# Mutating a nanobody against a Stenotrophomonas TonB C-terminal domain-containing protein

The target is a TonB C-terminal domain-containing protein from Stenotrophomonas.

Target sequence: MQRIDCLQAATPSEEAEEAVQKAAYVEAIRAQVLAQWVKPYTVHRGQLCPVMIHQAPGGHVIQFKVEAPCEFEAEGMNSLERAVLASSPLPYYGFEQVFSPRIRLRFLAE

Starting nanobody, numbered sequentially along the chain: QVQLVESGGGLVQAGGSLRLSCAASGSNSNILYMGWYRQAPGKQRELVAAIIPGGAIFYADSVKGRFTLSRDNAKNTVYLQMNSLKPEDTAVYYCNVKSRKSYWGQGTQVTVSS

Co-folded model of the target and the binder:
Amino acid sequence: MQRIDCLQAATPSEEAEEAVQKAAYVEAIRAQVLAQWVKPYTVHRGQLCPVMIHQAPGGHVIQFKVEAPCEFEAEGMNSLERAVLASSPLPYYGFEQVFSPRIRLRFLAE
Amino acid sequence: QVQLVESGGGLVQAGGSLRLSCAASGSNSNILYMGWYRQAPGKQRELVAAIIPGGAIFYADSVKGRFTLSRDNAKNTVYLQMNSLKPEDTAVYYCNVKSRKSYWGQGTQVTVSS
């Protein structure tokens, strides 16, 4: 029977710092994509579209997927994809400790 | 290079209030978050409060409801309003700016007497 060593738990301050860094990371990605997004007329205020972005270390976008349910029509979905690809490489430096190869975002049309 | 100028520390009785400020200057256009840490003698530095560019604010559980972080984007300055201070809040408070690197102020002493 193999024994698994017990991992040392993070302190409350370390957990809070990680949460701040993760939130800053996700926001930096969203902001960069939104700066590239040319919203088509078919996307209306209040519509929500969840997406998943697959990326390599360094922030290089590999794949973009729209997740269900997405309230955008096809042109809206395509416009988000173009914005995500144009945003590559995504923010990476300074975020190495919270990097994730798969990022889920929700885009709310304003 | 980012320079941080802290002010507002001091000595105050328990139950009192202090307002800390931190002005960031220098060549850094990619601030990821700004905030405050503190370090009491013999303890590790701990996060007190932080704000990210989208405006979300995070507080340590020990200060939630008593401390308020705010930011003046035009001045690139953050403020920490500390109310209902307790002796346990006695520490050196450090301004922190995270970009590609972490930048730290020199620290300002906050002392809360019984």

All structures and binding effects described here are computed predictions, and none has been measured.

## Candidate 1: F58->V

The binder's F58, in CDR2, rests against V20 and A23 on a target helix. Following F58->V, the target is predicted to be bound far worse than by the starting design, our initial reference. The variant has no reliable pose. Valine is still hydrophobic, but probably too short to cover the same surface.

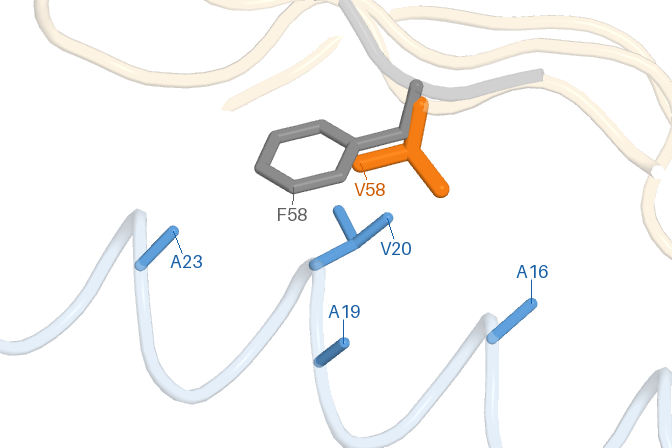
F58->V laid onto the reference pose near target A16, A19, V20 and A23, with the old side chain gray, the new one orange and target residues blue. Throughout, dashed lines are the polar contacts of just the one model drawn; only those that persist from model to model count as bonds in the text.

## Candidate 2: Y33->H

Y33, in CDR1, lies against the target's V20 and Q21. Binding-wise, the Y33->H variant is predicted to be severely impaired. Its position on the target is uncertain. Histidine's smaller, more polar ring may be a poor partner for a valine.

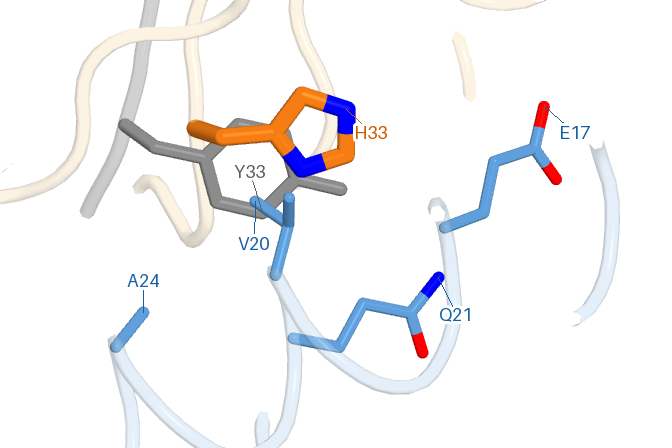
Y33->H beside target E17, V20, Q21 and A24.

## Candidate 3: L32->W

L32, also in CDR1, touches F95 in a target loop. Computed against the reference, L32->W is negative for binding. No dependable pose emerges, perhaps because tryptophan's double ring is too bulky for the space between loop and helix.

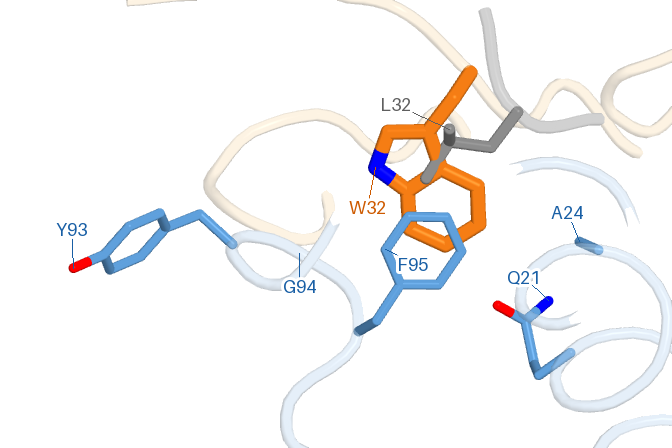
L32->W near target Q21, A24, Y93, G94 and F95.

## Candidate 4: L32->P + Y33->G + R100->S

L32 meets the target's F95, Y33 meets its V20 and Q21, and R100 in CDR3 grazes its Y93 and G94. There is reason to expect that these mutations make binding much weaker. The binder cannot be placed with confidence. Proline restricts the backbone and glycine removes a side chain, either of which could disrupt CDR1, but their effects are not separated.

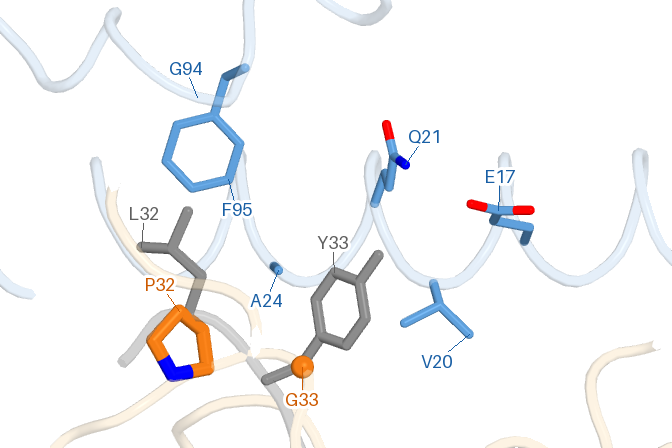
L32->P + Y33->G laid onto the reference pose near target V20, Q21 and F95.

## Candidate 5: F58->A

This mutation trims the side chain touching the target's V20 and A23 to a methyl group. In the prediction, the change seems to hurt badly. As with valine, no clear pose results, suggesting that this design relies on the ring's nonpolar surface.

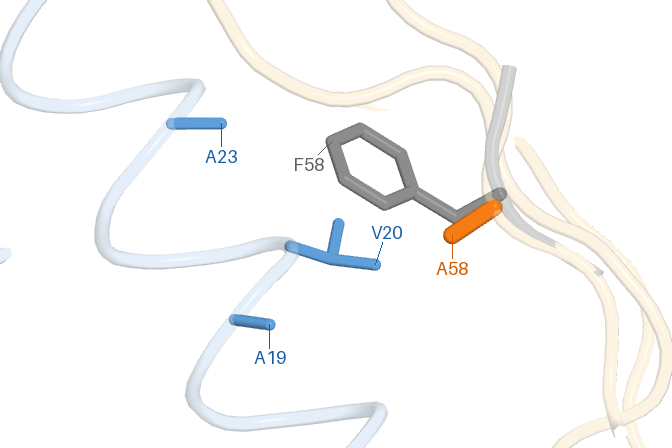
F58->A laid onto the reference pose beside target A19, V20 and A23.

## Candidate 6: Y33->N + I52->Y + K98->M

Y33 contacts the target's V20 and Q21, I52 in CDR2 contacts its A23 and A24, and K98 in CDR3 brushes its G94. Following these mutations, the target is expected to be bound far worse than by the reference. The pose is unresolved. Polar asparagine beside valine and bulky tyrosine against the alanines are both plausible causes.

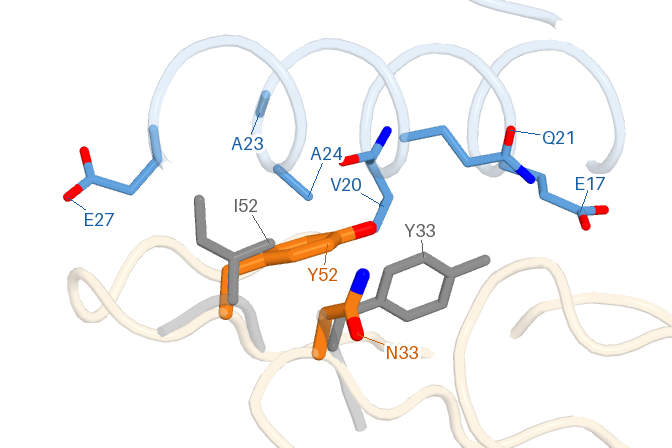
Y33->N + I52->Y laid onto the reference pose near target V20, Q21, A23 and A24.

## Candidate 7: M34->T + G54->A + S99->K

M34 in CDR1 has no consistent target contact. G54 in CDR2 just reaches the target's E27, and S99 in CDR3 just reaches its G94. Binding-wise, the variant is predicted to be improved, and it becomes the reference with all three mutations.

A54 now sits against the target's E27, as does I52, while T34 and K99 make no lasting contact. Alanine's methyl group may suit the nonpolar stem of the glutamate and steady the loop, though the gain belongs to the combination.

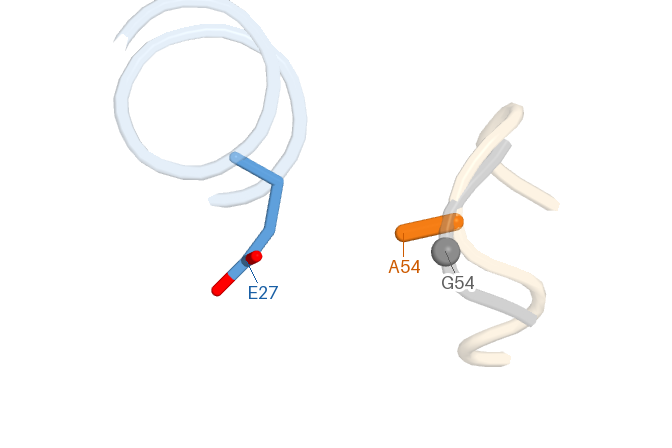
G54->A beside target E27.

## Candidate 8: K99->R

The newly introduced K99 has no stable partner on the target. Computed against the reference, K99->R is essentially flat for binding, so lysine stays. Arginine finds no partner either, and trading one positive side chain for another probably matters little away from the interface.

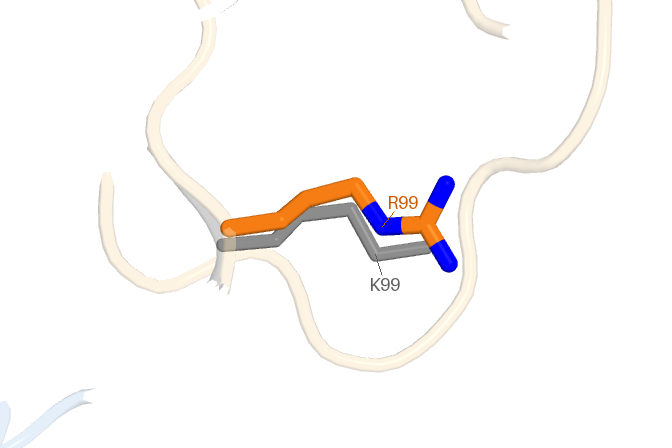
K99->R, with no target residue close enough to be drawn.

## Candidate 9: R100->H

R100 lightly touches the target's Y93, G94 and E96. There is reason to expect that R100->H makes binding neither much stronger nor much weaker, and arginine is retained. Histidine loses those glancing contacts, which apparently contribute little in this reference.

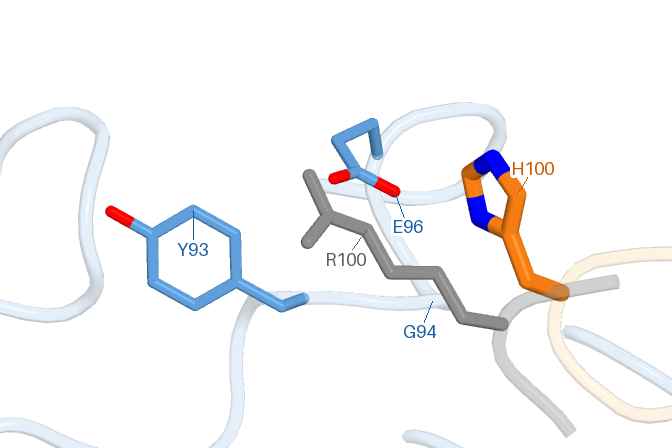
R100->H near target Y93, G94 and E96.

## Candidate 10: L32->P + Y33->W + I52->V

L32 leans on the target's F95, Y33 on its V20, and I52 on its A23, A24 and E27. Together, the changes seem to hurt predicted binding greatly. No trustworthy pose is found. Three contacting residues change shape at once, so none can be singled out.

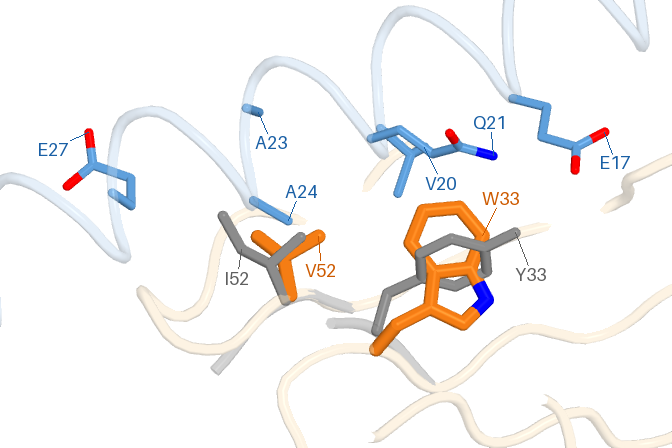
Y33->W + I52->V laid onto the reference pose near target V20, A23, A24 and E27.

## Candidate 11: P53->A

P53, in CDR2, makes no regular contact with the target. Following P53->A, the target is predicted to be bound far worse than by the reference. Alanine makes none either, so contacts do not explain the result. Proline may hold the loop in a shape that presents its neighbors, I52 and A54.

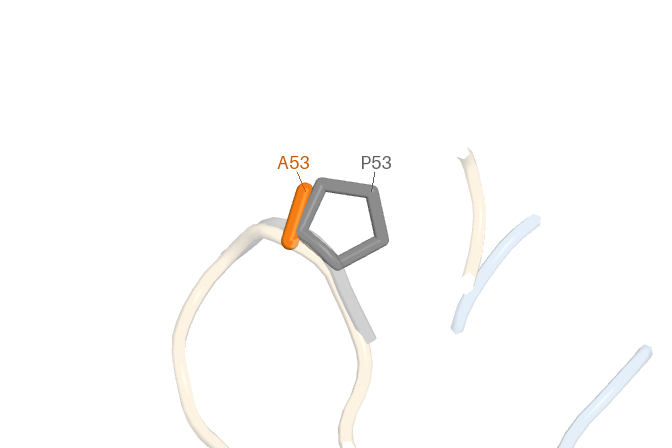
P53->A, with no target residue near enough to appear.

## Candidate 12: L32->F

L32 still has the target's F95 as its partner. Binding-wise, the L32->F variant is computed to be improved, and it takes over as the reference.

F32 touches the target's G94 as well as F95, and this wider coverage of the loop may explain the gain. Elsewhere, the binder's E46 reaches target S13 and F58 reaches target A19, while I52 loses target E27.

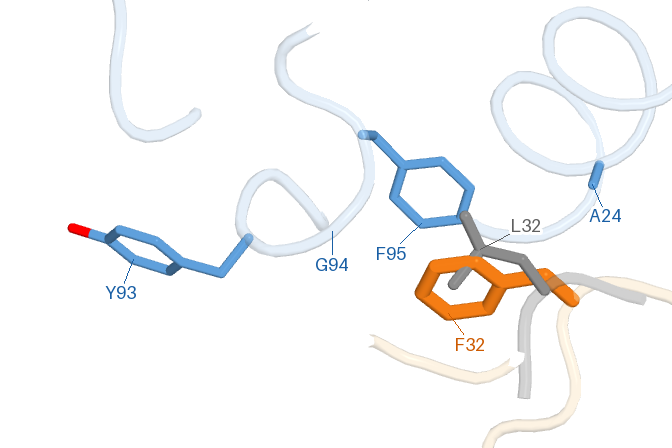
L32->F near target A24, Y93, G94 and F95.

## Candidate 13: A50->L + F58->L + R100->M

A50, in CDR2, sits against the target's V20. F58 covers its A19, V20 and A23, and R100 rests on its Y93. Computed against the reference, the combination is strongly negative for binding. The pose becomes uncertain. Crowding at position 50 and loss of the ring at 58 could each spoil the fit around the target's V20.

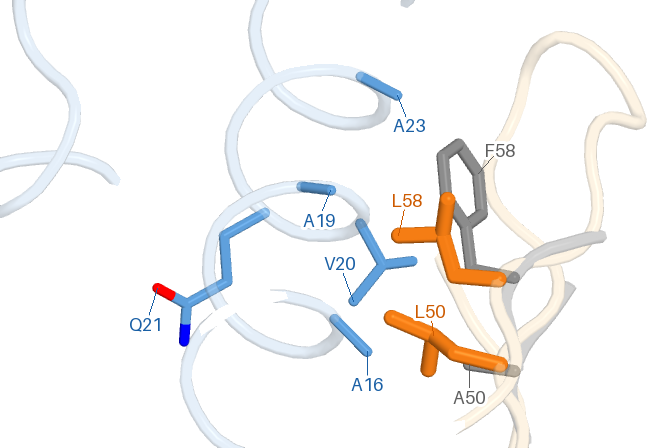
A50->L + F58->L laid onto the reference pose near target A19, V20 and A23.

## Candidate 14: A50->H

Here A50, which touches the target's V20, changes alone. There is reason to expect that A50->H makes binding much weaker. No convincing pose remains. The helix probably approaches too closely to leave room for a polar ring.

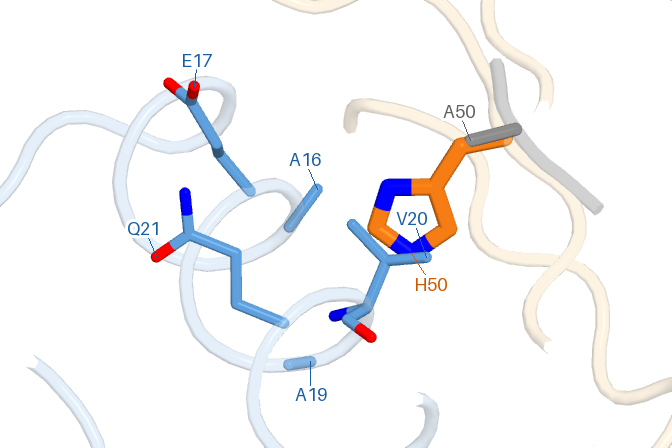
A50->H laid onto the reference pose near target A16, E17, V20 and Q21.

## Candidate 15: F58->W

F58 spans the target's A19, V20 and A23. In the model, F58->W seems to hurt considerably. Tryptophan keeps the target's V20 but trades A19 and A23 for A16. Y33 gains target Q21 and I52 gains target E27, while E46 loses target S13. The larger ring probably sits differently on the helix, and new contacts elsewhere do not compensate.

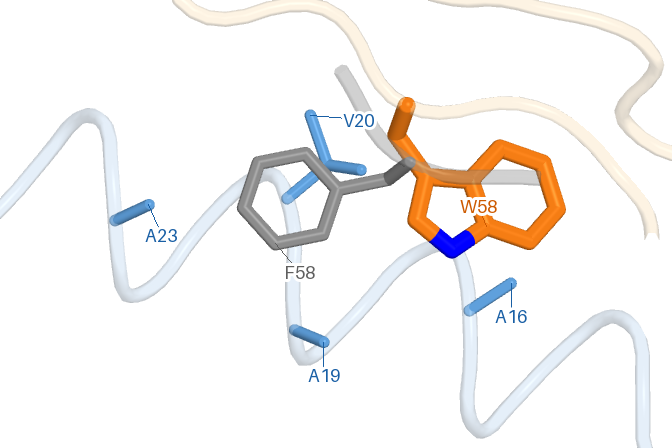
F58->W beside target A16, A19, V20 and A23.

## Candidate 16: Y33->V

In this reference, Y33 lies against the target's V20. Following Y33->V, the target is expected to be bound worse than by the reference.

Valine keeps that contact, but the surroundings shift. F32 exchanges target G94 for A28, and K98 touches target Q21 and hydrogen-bonds to the backbone of target G94. E46 and L47 lose target S13 and E17, respectively. A six-membered ring at 33 may help seat the whole binder.

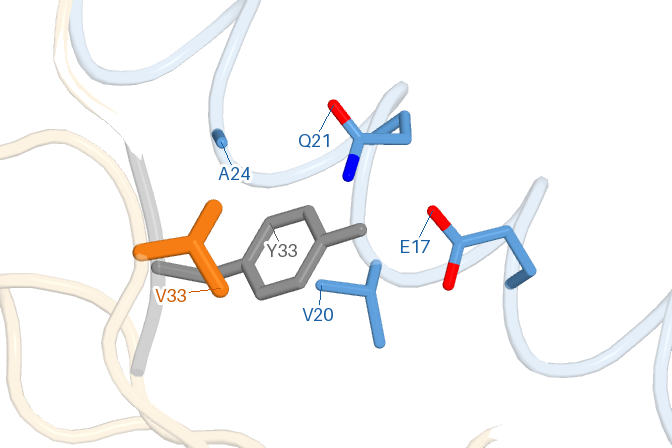
Y33->V beside target E17, V20, Q21 and A24.

## Candidate 17: F32->I + Y33->F + F58->S

F32 contacts the target's G94 and F95, Y33 its V20, and F58 its A19, V20 and A23. Binding-wise, the variant is predicted to be roughly unchanged, so the reference stands.

I32 adds target Q21, F33 spans target E17, V20 and Q21, and S58 only skims target V20. I52 regains target E27, and R100 contacts target G94 and forms a salt bridge with E96. Y37 and E46 lose packing against target E17 and S13, respectively. Gains around CDR1 and CDR3 may offset the missing ring at 58, which is evidently not required in every setting.

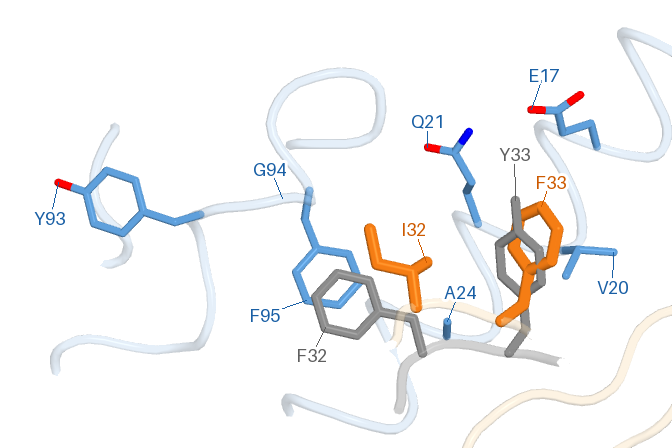
F32->I + Y33->F near target E17, V20, Q21, G94 and F95.

## Candidate 18: F32->L + Y59->R + R100->Y

F32 touches the target's G94 and F95, Y59 in CDR2 grazes its A16, and R100 meets its Y93. Computed against the reference, this set is strongly negative for binding.

L32 retains only target F95, neither R59 nor Y100 holds a contact, and E46 loses target S13. Restoring leucine undoes an earlier gain and probably accounts for part of the drop, but the other mutations may contribute too.

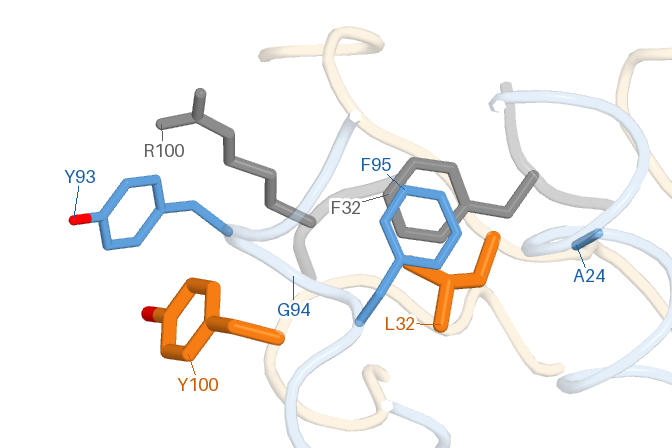
F32->L + R100->Y near target Y93, G94 and F95.

## Candidate 19: F32->V

F32, lying against the target's G94 and F95, now changes alone. There is reason to expect that F32->V makes binding stronger, and the variant becomes the reference.

V32 keeps both partners and adds target Q21. Y33 also reaches target Q21, while R100 contacts target G94 and forms a salt bridge with E96. E46 loses target S13 and F58 loses target A19. Valine, like isoleucine, branches near the backbone, and this shape may fit between helix and loop, letting neighboring residues settle closer.

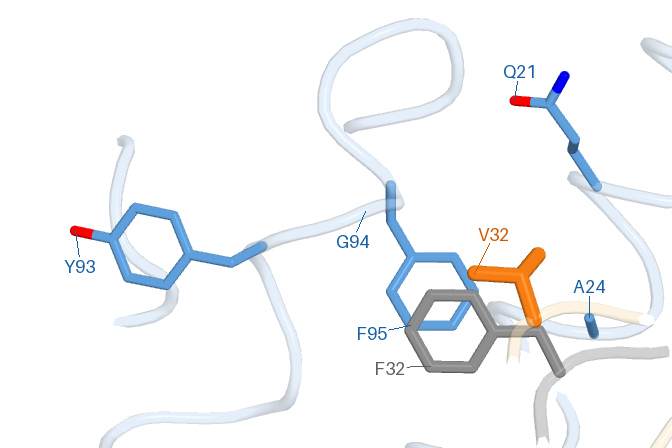
F32->V near target Q21, A24, Y93, G94 and F95.

## The final design

Candidate 19 is the best overall, carrying L32->V + M34->T + G54->A + S99->K. It is predicted to bind far better than the starting nanobody, with a confidently modelled interface.

Final sequence: QVQLVESGGGLVQAGGSLRLSCAASGSNSNIVYTGWYRQAPGKQRELVAAIIPAGAIFYADSVKGRFTLSRDNAKNTVYLQMNSLKPEDTAVYYCNVKKRKSYWGQGTQVTVSS

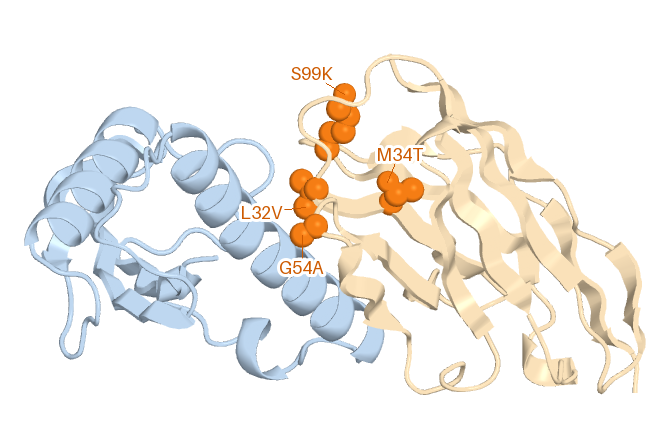
The whole final complex, with the target pale blue, the binder pale orange and side chains that differ from the start shown as orange spheres.

## What this target wants from a binder

The predictions favor close nonpolar packing around the target's helical V20, supplied by a small A50 and aromatic Y33 and F58. Tyrosine outperforms histidine and valine at 33. Phenylalanine outperforms valine, alanine and tryptophan at 58, although serine is tolerated in one combination.

Further along the helix, I52 covers the target's A23, A24 and E27, and A54 also meets E27, with P53 probably shaping their loop. At the other end, framework Y37 hydrogen-bonds to target E17, while L47 touches target A16 and E17 and makes a backbone hydrogen bond to S13. These framework residues were never varied.

Toward the target's loop, the predictions favor a compact, branched hydrophobic residue at 32. Valine, reaching the target's Q21, G94 and F95, does best, followed by phenylalanine, leucine and tryptophan among the single substitutions and the original residue. R100 touches the target's Y93 and G94 and pairs with E96, though that salt bridge's value was never isolated.

The predictions argue against bulk at 50, tryptophan at 32 or 58, shrinking the ring at 33 or 58 on its own, and replacing P53 merely because it makes no steady contact.